Tuning an antibody Fv against a DUF1330 domain-containing protein

The most distinctive residue at this site is a lysine on one of the target's helices, which meets an acidic side chain from each chain of the starting antibody. The target is a DUF1330 domain-containing protein from Pseudomonadota, and the site is mostly helical. Every structure and binding effect here is a computed prediction, not a measurement.

Target sequence: MPAYMIVEVETTDEALMAEYRKHTPGLVAKFGGKFIVRGGKTRTLEGGWTPPRVVVLEFPSYEAAEKFYESPEYKPVLEMRLKAGKSKAILVDGHSG

Starting Fv: VH: EVQLVQSGAEVKKPGASVKVSCKASGYTFTYFEIHWVRQAPGQGLEWMGRIDIEDGDTNYAQKFQGRVTMTRDTSISTAYMELSRLRSDDTAVYYCARYPLDYWGQGTLVTVSS VL: QSVLTQPPSVSEAPRQRVTISCSGSSSNSRRYVIHWYQQLPGKAPKLLIYYNSFRPAGVSDRFSGSKSGTSASLAISGLQSEDEADYYCAAHDLRSDTWVFGGGTKLTVL

Numbering runs sequentially along each chain rather than following an antibody scheme. That lysine is target K22, and it forms salt bridges with heavy-chain E33 and light-chain D97. The starting Fv is the current lead until a variant beats it.

Round 1 is heavy-chain Y31L, in CDR-H1. Carrying this edit, the Fv is probably a weaker binder than the current lead. The tyrosine lies against target P25 and A29, while leucine reaches only P25. A broad ring presumably covers these small nonpolar residues better than a shorter, branched side chain does. The tyrosine stays.

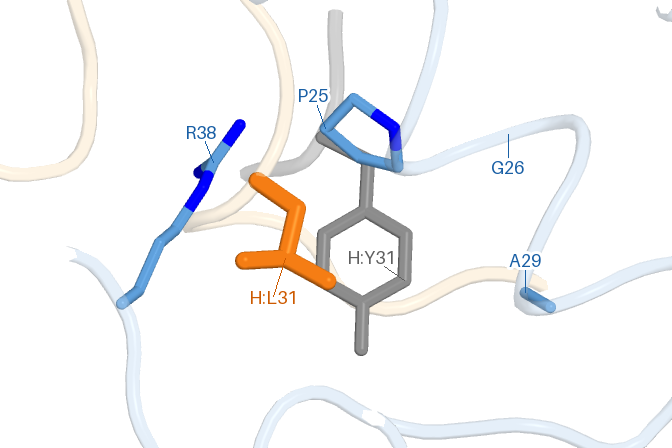
Heavy-chain Y31L near target P25, G26, A29 and R38, with the old side chain gray, the new one orange and target residues blue. Here and below, any dashes link polar atoms that lie close in one sampled model; only those that persist from model to model count as bonds in the text.

Round 2 is light-chain L94I+R95P, in CDR-L3. Set against the current lead, this variant is predicted to be a stronger binder. Leucine touches target L16 and E19, whereas isoleucine sits against A15 and E19. Position 95 only grazes target A15, as either arginine or proline. Isoleucine may fit the helix surface better, or proline may stiffen the loop, but the two arrive together and neither can take the credit. Both are carried forward.

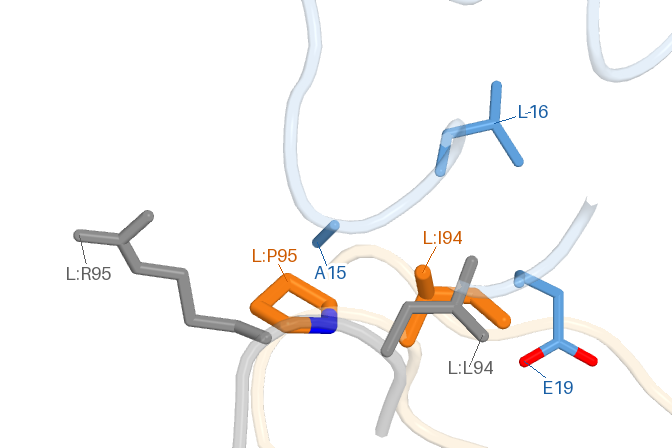
Light-chain L94I+R95P beside target A15, L16 and E19.

Round 3 combines heavy-chain Y31Q with light-chain Y50K. The pair may render the Fv far less potent at binding than the current lead. Heavy-chain Y31 rests on target P25 and A29, and light-chain Y50, a framework residue, rests on target P76. The variant has no reliable modelled pose, so its contacts are unknown. Trading two rings for flexible polar side chains plausibly suits these prolines poorly. Neither edit is kept.

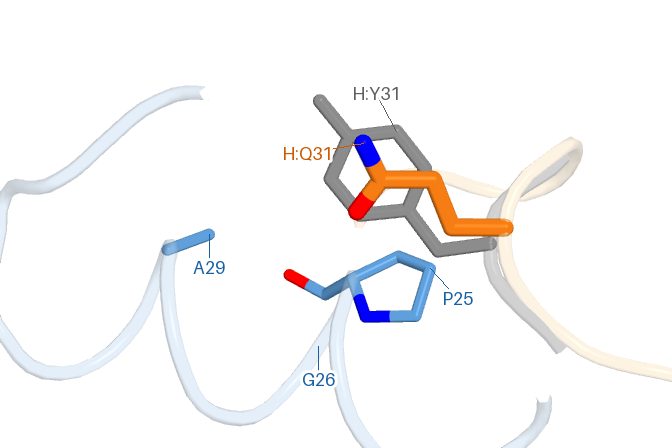
Heavy-chain Y31Q, overlaid on the earlier design's pose, with target P25, G26 and A29.

Round 4 is light-chain Y51V, in CDR-L2. Relative to the current lead, it seems to strongly disfavor complex formation in the model. The tyrosine leans on target M80, a natural pairing of ring and sulfur-containing side chain. Valine touches target E19 instead, and the neighboring light-chain Y50 loses target P76. It is likely too short to hold this part of the Fv in place, and it is dropped.

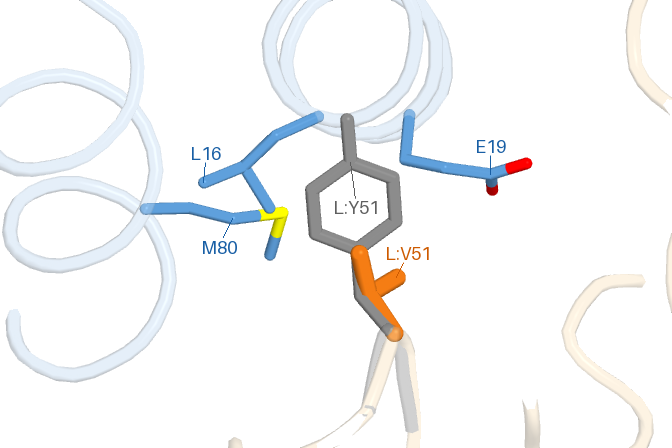
Light-chain Y51V, with the old binder overlaid on the new pose, near target L16, E19 and M80.

Round 5 is heavy-chain Y99H, in CDR-H3. With it, the Fv is predicted to bind far more strongly than the current lead. The tyrosine hydrogen-bonds to target E19 and H23 and lies against both, as well as K22. Histidine keeps the E19 hydrogen bond and the K22 contact but lets go of H23. Meanwhile, light-chain Y51 gains hydrogen bonds to target E19 and H23 and settles against E19.

My reading is that the smaller ring leaves room for light-chain Y51 while remaining a good partner for the glutamate. The edited residue itself touches less of the target, so it pays to look at what the other chain gains. This variant becomes the current lead.

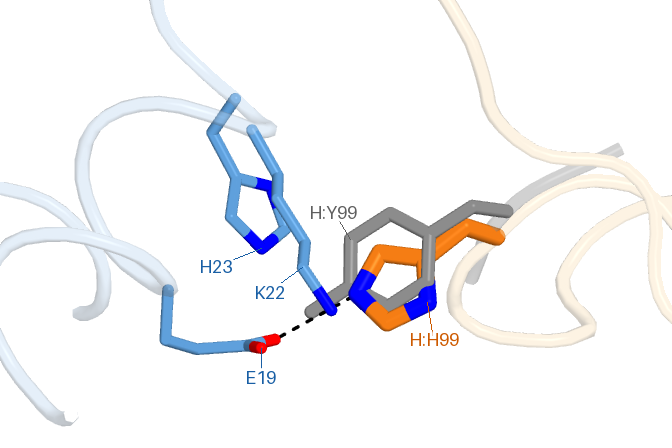
Heavy-chain Y99H among target E19, K22 and H23.

Round 6 is heavy-chain H99L. Compared with the current lead, this variant is expected to be a much weaker binder. Leucine contacts target K22 and H23, but its side chain cannot hydrogen-bond to E19. Heavy-chain P100 also comes off target H23, and light-chain Y51 no longer rests against E19. Taken with the tyrosine result, this suggests that the position needs to be both compact and polar. Histidine stays.

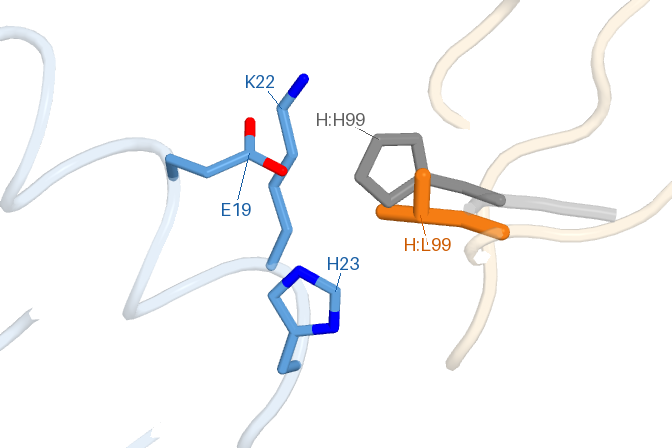
Heavy-chain H99L with target E19, K22 and H23.

Round 7 is light-chain R31Y+F54N, in CDR-L1 and CDR-L2. These edits are predicted to make the Fv much less potent at binding than the current lead. The arginine's salt bridge to target D13 disappears, and tyrosine finds no lasting contact. Phenylalanine lies on target K75 and P76, whereas asparagine ends up at P72 and E73.

The whole pose shifts. Heavy-chain F32 picks up target P25, heavy-chain H99 picks up H23 and light-chain Y32 picks up L16. However, light-chain Y50 leaves target P76, and light-chain Y51 loses its hydrogen bond and packing with E19. The new contacts apparently do not make up for the old ones, and the pair is discarded.

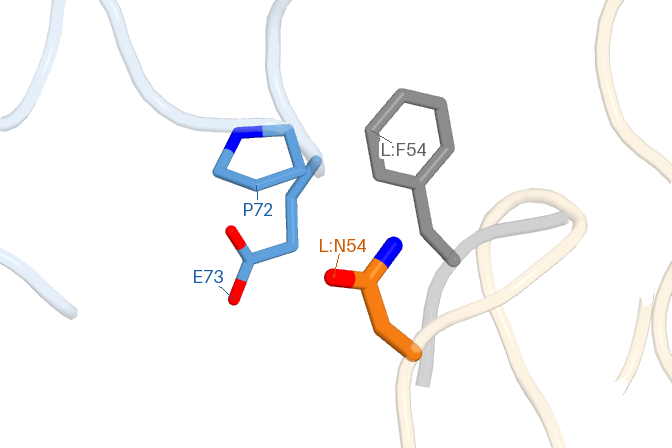
Light-chain F54N, with the old binder overlaid on the new pose, near target P72 and E73.

Round 8 is heavy-chain Y31H+P100L. Against the current lead, the predictions suggest that this pair heavily disfavors complex formation. It replaces the tyrosine on target P25 and A29 and the CDR-H3 proline on target H23, and no trustworthy pose emerges. Histidine may cover too little surface, or the loop may need proline's rigidity. The two effects cannot be separated, and neither edit goes forward.

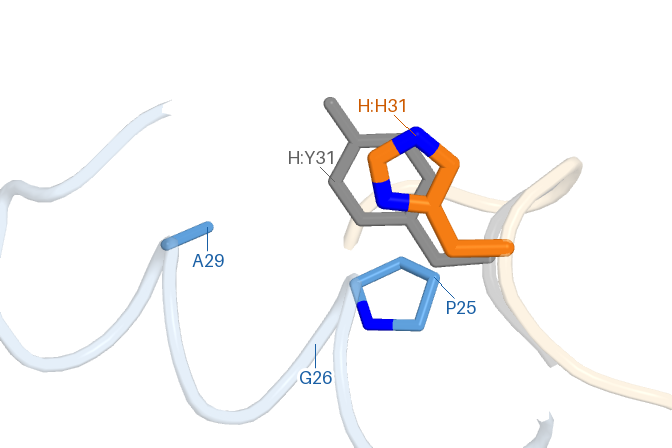
Heavy-chain Y31H, overlaid on the earlier design's pose, with target P25, G26 and A29.

Round 9 is light-chain Y51T. Carrying it, the Fv is probably a far weaker binder than the current lead. By now the tyrosine hydrogen-bonds to target E19 and H23 and lies against those residues and M80. With threonine, the complex cannot be modelled with confidence. Threonine has a hydroxyl too, but presumably lacks the reach to place it while also covering the methionine. The tyrosine remains.

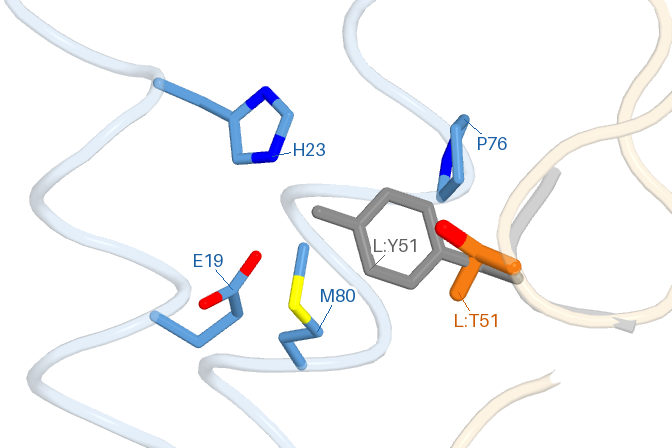
Light-chain Y51T, overlaid on the earlier design's pose, with target E19, H23, P76 and M80.

Round 10 is light-chain Y51L+D97S. Next to the current lead, this variant is predicted to bind much more weakly. Leucine contacts target P76 and M80 but gives up E19 and H23. In CDR-L3, serine removes the aspartate's like-charge proximity to target E19, but it also forfeits the K22 salt bridge and hardly reaches that lysine. Heavy-chain F32 gains target P25, while light-chain R31 loses D13 and light-chain F54 loses K75. Either edit could be responsible, and both are dropped.

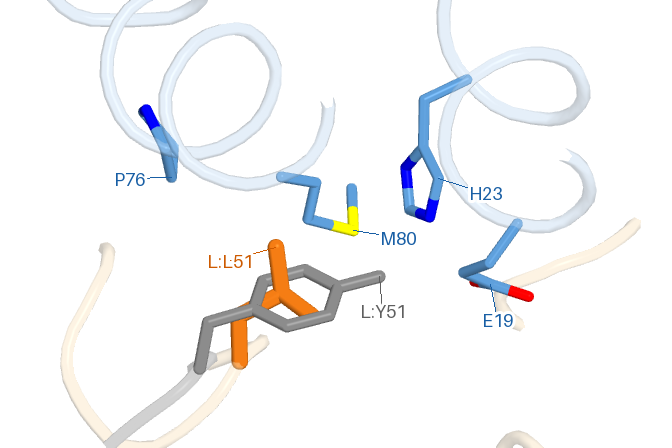
Light-chain Y51L with target E19, H23, P76 and M80.

Round 11 is heavy-chain H99Y+P100I. The combination may leave the Fv far less potent at binding than the current lead. Histidine engages target E19 and K22, and proline touches H23, but the variant yields no dependable pose. Going back to tyrosine undoes the round 5 gain, so this result says little about isoleucine by itself. The current lead is unchanged.

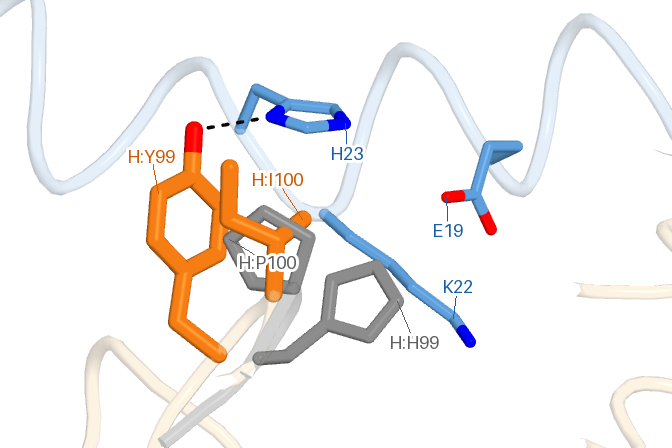
Heavy-chain H99Y+P100I with target E19, K22 and H23.

Round 12 is light-chain D97K. Relative to the current lead, it seems to sharply disfavor the modelled complex. The aspartate sits near target E19, so a positive charge could look attractive here. Yet lysine gains no salt bridge to E19, and it only brushes target K22, which it would repel. Light-chain R31 also loses target D13, and light-chain H92 loses E19. Pairing with K22 appears to matter more than avoiding E19, so the aspartate stays.

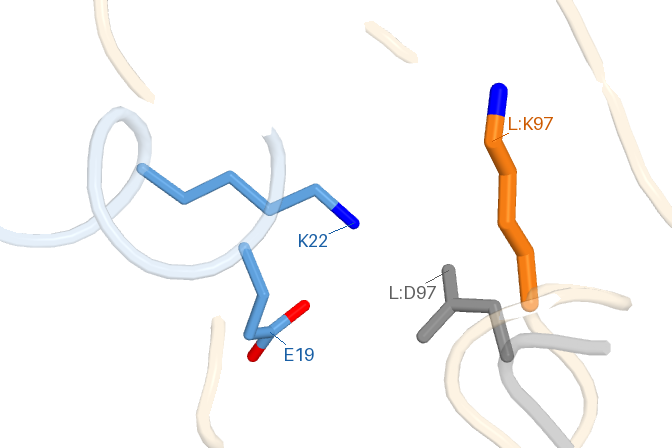
Light-chain D97K near target E19 and K22.

Round 13 is light-chain R31P+F54W. With these edits, the Fv is predicted to bind about as well as the current lead. Proline gives up the salt bridge to target D13 and makes no stable contact. Tryptophan keeps target K75 and P76 and extends to E79, adding packing and a hydrogen bond. A gain may be cancelling a loss, or both edits may matter little. Either way, the D13 bridge is not essential in this combination. With no clear gain, the pair is not adopted.

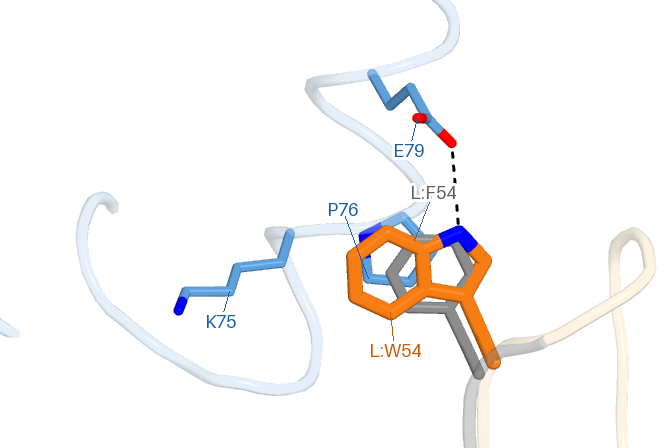
Light-chain F54W with target K75, P76 and E79.

Round 14 is light-chain F54L+I94P. Set against the current lead, the variant is expected to be a far weaker binder. It removes the ring on target K75 and P76, along with the isoleucine that now spans target A15, L16 and E19. No convincing pose is found. Less nonpolar coverage is one possible cause, and distortion of CDR-L3 by back-to-back prolines is another. Neither edit is retained.

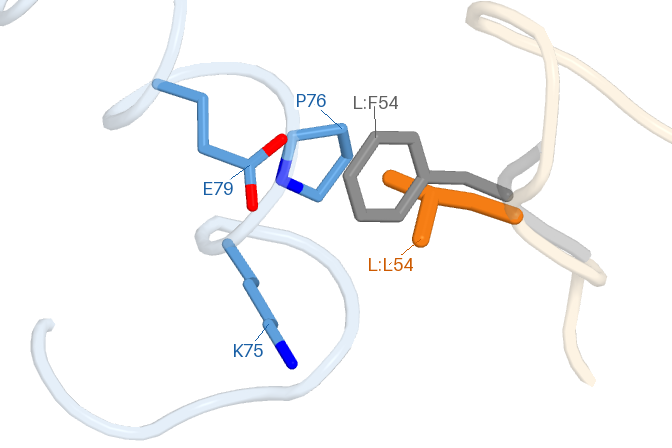
Light-chain F54L with target K75, P76 and E79.

Round 15 is light-chain Y51R+F54R. In the model, this pair makes the Fv much less potent at binding than the current lead. At position 51, arginine keeps only target M80 and loses the hydrogen bonds to E19 and H23. At position 54, it keeps target P76, loses K75 and forms a salt bridge with E79. Light-chain R31 also lets go of target D13, and light-chain Y50 of P76. The new charge pair seems a poor trade for the two rings, and the edits are set aside.

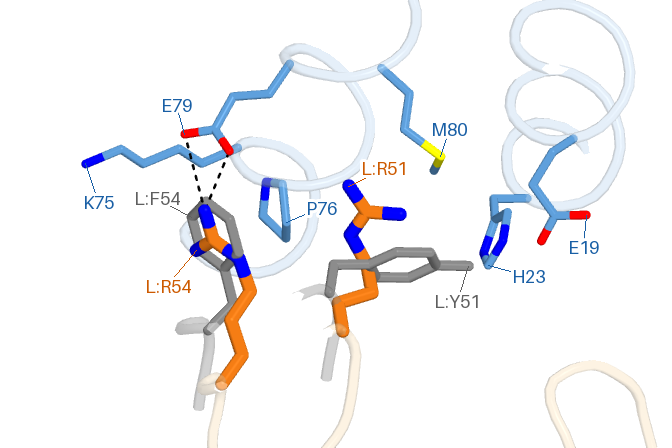
Light-chain Y51R+F54R with target E19, H23, K75, P76, E79 and M80.

The best design overall is the round 5 variant, which carries heavy-chain Y99H and light-chain L94I+R95P. It is predicted to bind far better than the starting Fv, and its interface is modelled with confidence.

Final Fv: VH: EVQLVQSGAEVKKPGASVKVSCKASGYTFTYFEIHWVRQAPGQGLEWMGRIDIEDGDTNYAQKFQGRVTMTRDTSISTAYMELSRLRSDDTAVYYCARHPLDYWGQGTLVTVSS VL: QSVLTQPPSVSEAPRQRVTISCSGSSSNSRRYVIHWYQQLPGKAPKLLIYYNSFRPAGVSDRFSGSKSGTSASLAISGLQSEDEADYYCAAHDIPSDTWVFGGGTKLTVL

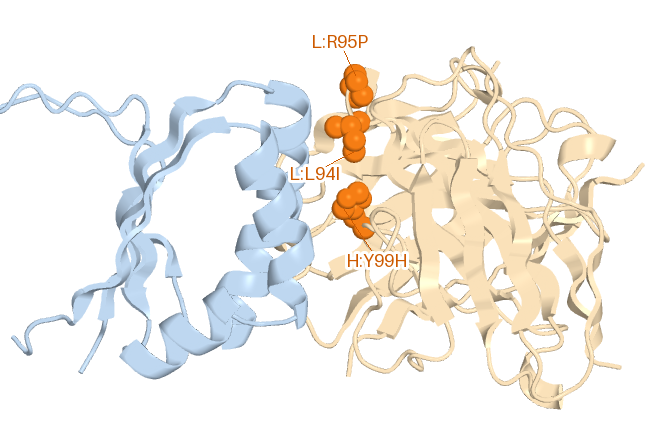
The whole final complex, with the target pale blue, the binder pale orange and side chains that differ from the start as orange spheres.

For this target, the predictions favor an interface centered on its E19, K22 and H23. Heavy-chain 99 does best as a compact hydrogen-bonding histidine, and light-chain 51 as a tyrosine that links target E19 and H23 to M80. Target K22 favors an acid at light-chain 97. It also pairs with heavy-chain E33, though that residue is never varied.

Around that center, the predictions favor tyrosine at heavy-chain 31 over target P25 and A29. On evidence from paired edits only, they also favor aromatic rings at light-chain 50 and 54 around target P76, proline at heavy-chain 100, and isoleucine followed by proline at light-chain 94 and 95. They argue against shrinking light-chain Y51, putting leucine or tyrosine at heavy-chain 99, placing lysine at light-chain 97 opposite target K22, and trading the interface's aromatic rings for flexible charged side chains.